An antibody Fv against a helical face of XRCC4

The binder covers a largely helical face of XRCC4 from Hymenolepididae, where nonpolar side chains lie among charged ones, many of them acidic. Nothing here has been measured: every structure and outcome comes from a prediction model.

Target: MAKGNEDDLFMLDVAVPPYENEFEEEQLREDCNEALSKLPTTEVGSFRWNSLKKKVVDYKEYLQAKSKYLEKVEKDRDLSMELYAKSVGLMEQLAAIEQEATEKRQSTRPSKRRRC

Starting Fv: VH: QVQLVQSGAEVKKPGSSVKVSCKASGGSISSFRIGWVRQAPGQGLEWVGSVNQGLRSINYARKFQGRVTITADKSSNIAYMELTSLRFEDTAVYYCARYTFIESLLKPGSVSVYMSVWGQGTTVTVSS VL: QSALTQPPSASGSPGQSVTISCTGTYNDVGNSGSISWYQQHAGKVPKLMIFETSQRPSGVPDRFSGSKSGNTASLTVSGLQAEDEADYYCSSYAIVQEIMVFGGGTKLTVL

Here is the predicted structure of the unmutated complex.
């Protein structure tokens, strides 16, 4: 019957507190900031690229989980909205970095005969 | 409504430190978000840094990294900015300002952020 | 540290319109939902005049208007009056980095 729908409804309705430890939150943020600074000079699609990208995605997921908790449990719509906005901004910045890196790769990909 | 009252003027020697306070009063202060902006004589506005209690974050302009410390006391609604190793070029009026966040009309899923309420300013003079 | 460029000065006669530009990057201006403008009279604290590119706070006259095209935001002051003589600063907020940047400021003179 609707097994996936049950799980989806349950997860959507229940807000679970994110990390409780202030040091863990700070580490996620710092790792994300470092990753954002290094990604523009990292080869898109490489192992290092994927590792750095994961740090950005992990912090985005943390922010979205905390935003959901703040809205549903703490009833703090303003802070929830701010955290969500930051998570969207992270993904936009990551997408822009990916696009710029891809364009550089295409324009600078070596070809002995085609360096005009 | 919401008011920001800063500590009084300071005269300091080069190499010393200054700590400016900013007390928020009036209105609803459900989230404590204070930015610091300075203005040297005849110069423009320069962002120094901010504290956001909701995100548990403190951010500094790169120029001030290593010399500035921004803190906040949630129980008293006072924010502080301390600037160390003072130089003559640090002579300025230092403002605190409260951030306002609203849902963005122009960019769905985002917020618009601006400084809606400003403190009166604290003049810091660095002279020998 | 500021990547927002404003002309250092602008002028107009009473009753005229003046536009002050604020140019930055796509991230600072083109894609920003947090462009604001501040007025500062000599010796006074800054006052918010425009937020979210074009919105006026209560109490700000409608002769102050804001707009954006590409990576340039603009503040237009129409029907210039003597009390409009002040410094004007644009600003942008980066939600990801949680930083605010100001333009260098424009001194508006009413001739």

Binder residues are marked HC or LC for the heavy or light chain, and unmarked residues are the target's. Numbering is sequential along each chain rather than by an antibody scheme. Each design is made from, and compared with, the best so far, called the incumbent.

At the start, HC R33 and HC N52 converge on E82, while HC F101 and HC V111 cover M81, E82 and A85 between them. CDR-L3 lies along the same helix from K86 to Q93.

1. HC G54W, HC I102R, HC V111F and LC V96Q together give a large predicted loss. HC G54 in CDR-H2 grazes K66 and L79, and HC I102 in CDR-H3 grazes M81. HC V111, also in CDR-H3, rests on M81 and A85, and LC V96 in CDR-L3 on G89 and L90. The variant cannot be placed reliably. Added bulk or polarity could be responsible, but no edit can be singled out.

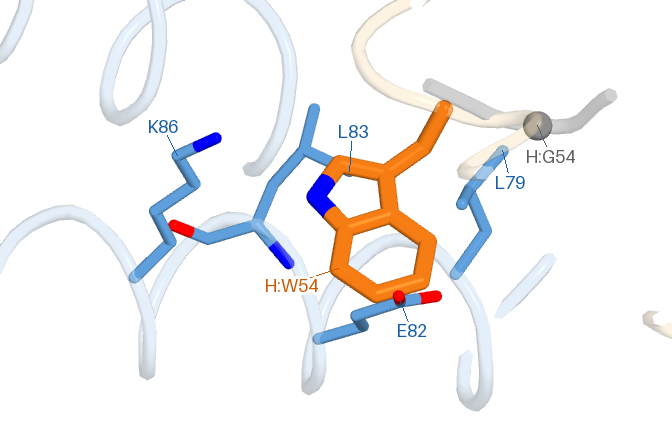
HC G54W overlaid on the earlier pose near L79, E82, L83 and K86, with the old side chain gray, the new one orange and target residues blue. Only one of the repeated predictions is pictured each time, with dashes for its possible hydrogen bonds; a bond that most other predictions lack is treated as absent in the text.

2. HC K107H, in CDR-H3, is a poorer predicted binder. The lysine forms a salt bridge with E92, whereas histidine keeps no consistent contact. Shorter and mostly uncharged, it probably cannot replace the ion pair.

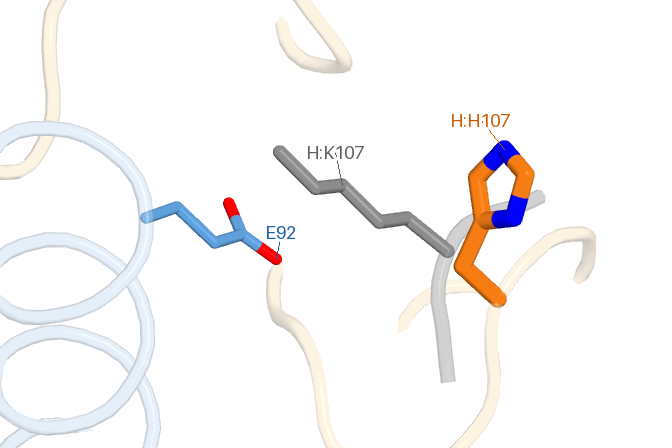
HC K107H beside E92.

3. HC G109S, in CDR-H3, is expected to hurt badly. The glycine only brushes Y84, A85 and V88, yet with serine the model finds no dependable pose. Such light contacts do not explain the result.

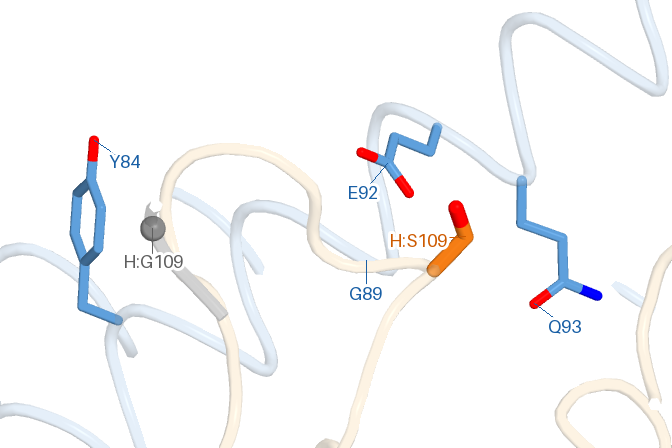
HC G109S overlaid on the earlier pose near Y84, G89, E92 and Q93.

4. HC V111K is far inferior by the score. Valine sits against M81 and A85, and the lysine variant has no trustworthy placement. A long, charged side chain is likely a poor match for this nonpolar patch.

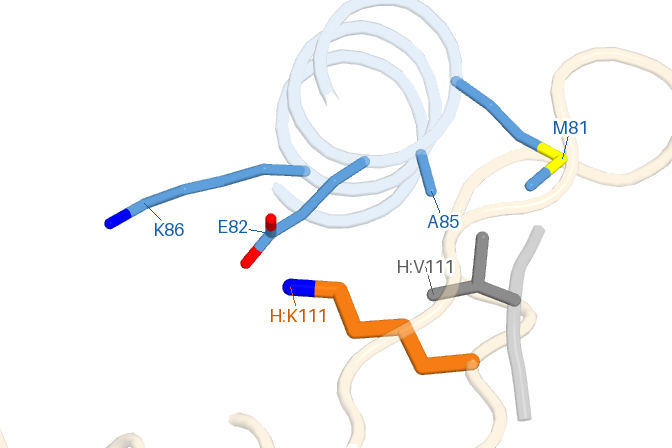
HC V111K overlaid on the earlier pose near M81, E82, A85 and K86.

5. For LC V96Q alone, the predicted effect is strongly negative. Valine covers G89 and L90, where glycine's lack of a side chain leaves a shallow surface beside the leucine. Glutamine yields no reliable complex, plausibly because its longer, polar side chain fits there badly. This edit suffices for a loss like that of design 1, though it does not clear the other edits in that design.

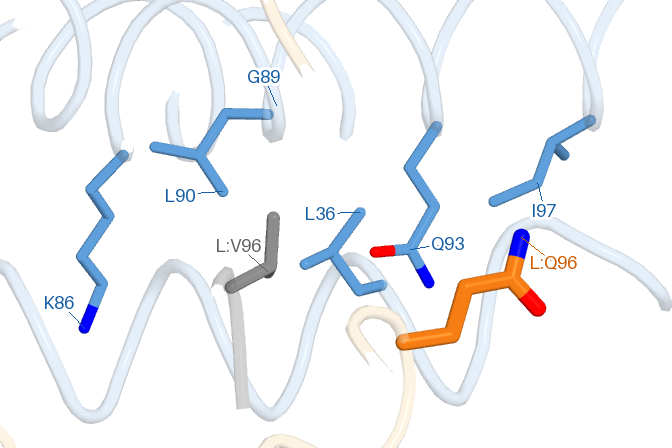
LC V96Q overlaid on the earlier pose near K86, G89, L90 and Q93.

6. LC V29F, in CDR-L1, is a better predicted binder and becomes the incumbent. Neither valine nor phenylalanine touches the target consistently, so direct contacts do not account for the gain. The larger ring may help support the loop, but that is conjecture.

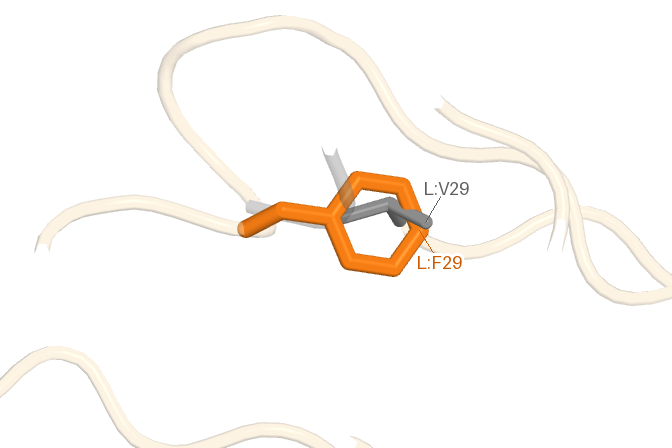
LC V29F, with no target residue close enough to draw.

7. HC G54N, HC V111S, LC Y26L and LC Y93I make a much poorer predicted binder. In the incumbent, the HC G54 backbone hydrogen-bonds to K66 and HC V111 still meets M81 and A85. LC Y26 in CDR-L1 has no stable contact, and LC Y93 in CDR-L3 just reaches E82. No credible pose emerges. The HC edits put polar side chains at established contacts and are reasonable suspects, but neither is isolated.

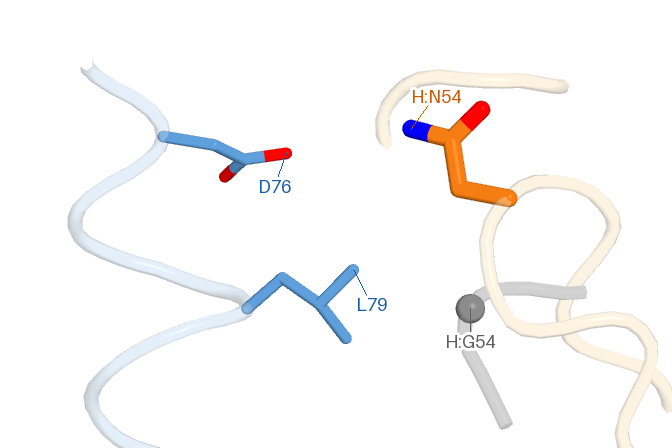
HC G54N overlaid on the earlier pose near D76 and L79.

8. HC S31R, HC F32I, HC Q53A and LC M100A bring a predicted gain, and all are carried into the new incumbent. None of the original residues holds a regular contact. Now, in CDR-H1, HC R31 lies against D76 and forms a salt bridge with it, while HC I32 meets D78. The alanines, in CDR-H2 and CDR-L3, remain off the target. The pose moves: HC R98 pairs with D78, HC L55 reaches L79 and HC F101 reaches M81, while HC R56 and HC S57 lose R29. Matching both aspartates with arginines is a plausible source of the gain, although the credit belongs to the set.

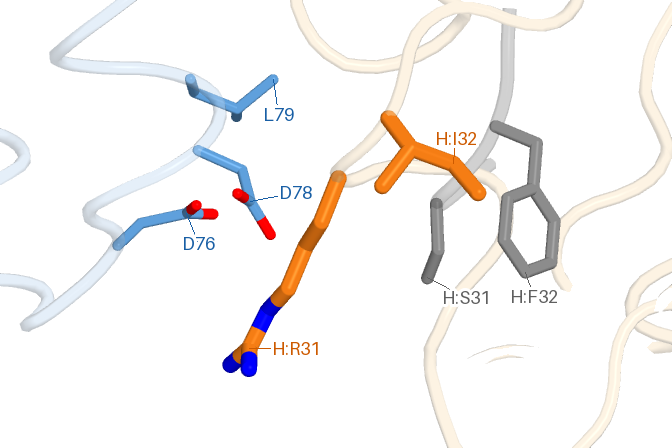
HC S31R and HC F32I beside D76, D78 and L79.

9. HC F101Y, HC G109Y, HC V111A and LC Y93H leave predicted binding about level, and the incumbent stays. In CDR-H3, HC Y101 retains M81 and E82 and adds A85, while HC A111 keeps A85 but gives up M81 and Y84. HC Y109 trades the glycine's backbone hydrogen bond to Y84 for glancing contact with Y84, V88 and E92. LC H93 loses the faint touch on E82. Elsewhere, HC E103 gains Y84, and HC R56 loses both its E25 salt bridge and its unfavorable proximity to K66. Gains and losses may cancel. Since tyrosine is accommodated at HC 109 here, size alone cannot explain design 3.

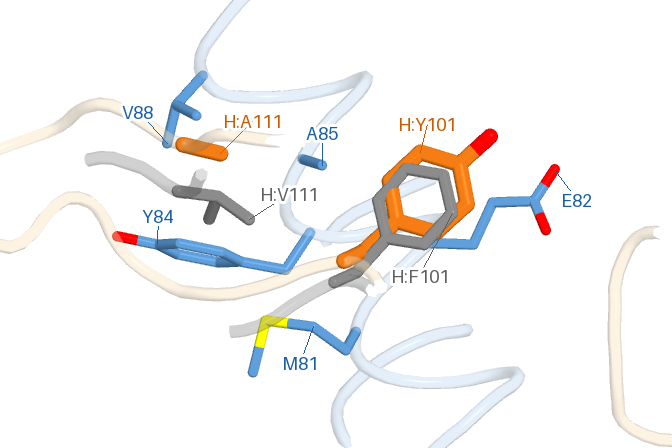
HC F101Y and HC V111A beside M81, E82, Y84, A85 and V88.

10. HC R33I, HC R56K, LC N31Q and LC S32G are expected to hurt severely. HC R33 in CDR-H1 pairs with E82, and HC R56 in CDR-H2 with E22 and E25. In CDR-L1, LC N31 rests on E92 and LC S32 skims G89 and E92. The variant's placement is uncertain. Isoleucine removes the charge facing E82, whereas lysine keeps the one at HC 56, making HC R33I the likelier, though unproven, cause.

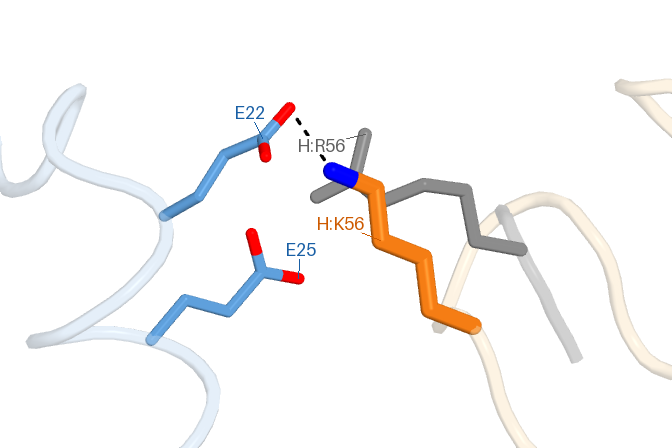
HC R56K beside E22 and E25.

11. With HC S30F, HC R31Y, LC N31H and LC Y93R, the predicted loss is large. HC S30 in CDR-H1 lightly touches L79, HC R31 pairs with D76, LC N31 meets E92 and LC Y93 grazes E82. The model settles on no convincing arrangement. Tyrosine cannot supply the D76 salt bridge, which may matter, but the other edits could contribute too.

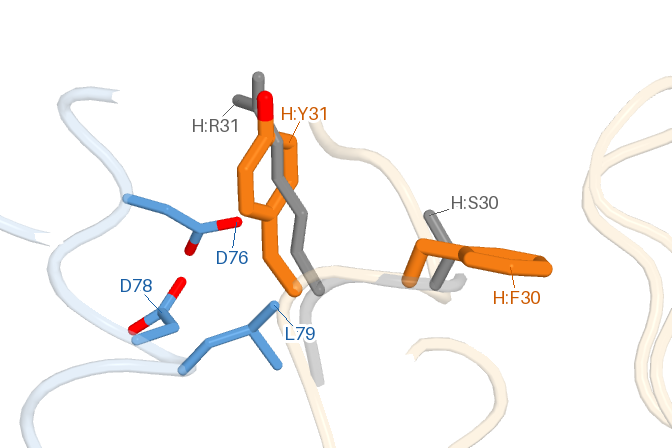
HC R31Y and HC S30F overlaid on the earlier pose near D76, D78 and L79.

12. HC G54I has a strongly negative predicted effect. Glycine makes only slight contact with L79; isoleucine lies against K66 and hydrogen-bonds to it through the backbone. The binder shifts, and LC V96 gains a backbone hydrogen bond to K86. However, packing is lost between HC L55 and E82, HC F101 and M81, and HC V111 and Y84. A side chain here seems to buy peripheral contact at the expense of the center, consistent with the losses in designs carrying tryptophan or asparagine.

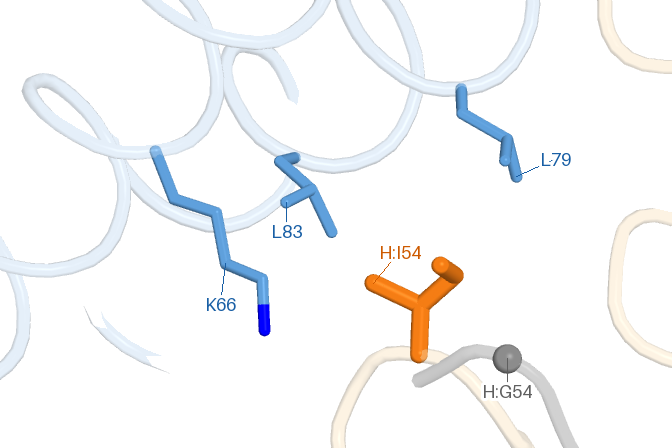
HC G54I near K66, L79 and L83, with the old binder overlaid on the new pose.

13. HC R33E, HC N52F, HC L55I and HC V111I produce a far poorer predicted binder. HC R33 and, in CDR-H2, HC N52 provide the salt bridge and hydrogen bond to E82. HC L55 covers L79, E82 and L83, and HC V111 covers M81, Y84 and A85. No reliable pose results. E82 loses both polar partners and would face a like charge, a likely penalty that cannot be separated from the isoleucine edits.

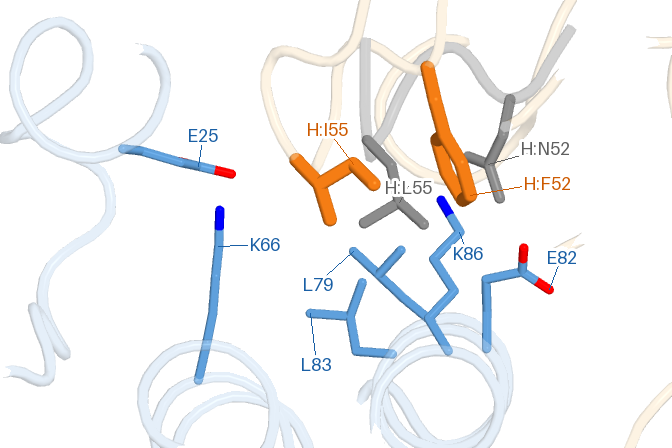
HC L55I and HC N52F near E25, K66, L79, E82, L83 and K86.

14. HC F101L, HC G109V, LC Y26I and LC I95N are greatly inferior by the score. In the incumbent, HC F101 covers M81 and E82, the HC G109 backbone bonds to Y84, LC Y26 meets A96, and LC I95 in CDR-L3 meets A85. The variant cannot be positioned with confidence. Removing aromatic rings and making a nonpolar contact polar may weaken packing along the helix, but individual effects are unresolved.

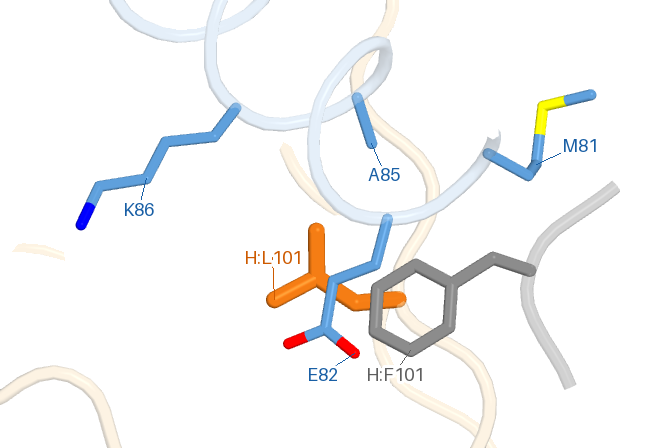
HC F101L overlaid on the earlier pose near M81, E82, A85 and K86.

The best overall is design 8, which carries HC S31R, HC F32I, HC Q53A, LC V29F and LC M100A. It is a far better predicted binder than the start, and its modelled interface is moderately confident.

Final Fv: VH: QVQLVQSGAEVKKPGSSVKVSCKASGGSISRIRIGWVRQAPGQGLEWVGSVNAGLRSINYARKFQGRVTITADKSSNIAYMELTSLRFEDTAVYYCARYTFIESLLKPGSVSVYMSVWGQGTTVTVSS VL: QSALTQPPSASGSPGQSVTISCTGTYNDFGNSGSISWYQQHAGKVPKLMIFETSQRPSGVPDRFSGSKSGNTASLTVSGLQAEDEADYYCSSYAIVQEIAVFGGGTKLTVL

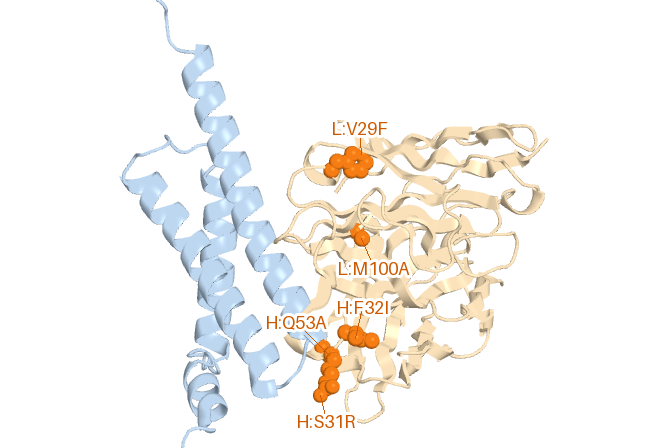
The final complex, with the target pale blue, the binder pale orange and side chains that differ from the start as orange spheres.

Against this target, the predictions favor nonpolar packing along the helix, with positive side chains meeting its acids. Single edits support lysine at HC 107 for E92, valine at HC 111 for M81 and A85, valine at LC 96 for G89 and L90, glycine at HC 54 and, away from the interface, phenylalanine at LC 29. Modelled contacts and grouped edits suggest, less firmly, keeping HC R33 and HC N52 on E82, HC R31 on D76, HC R98 on D78, HC L55 on L79 and L83, and an aromatic ring at HC 101. The predictions discourage charged or polar replacements for the two valines, a side chain at HC 54, serine at HC 109, and removing the positive partners of D76, E82 or E92.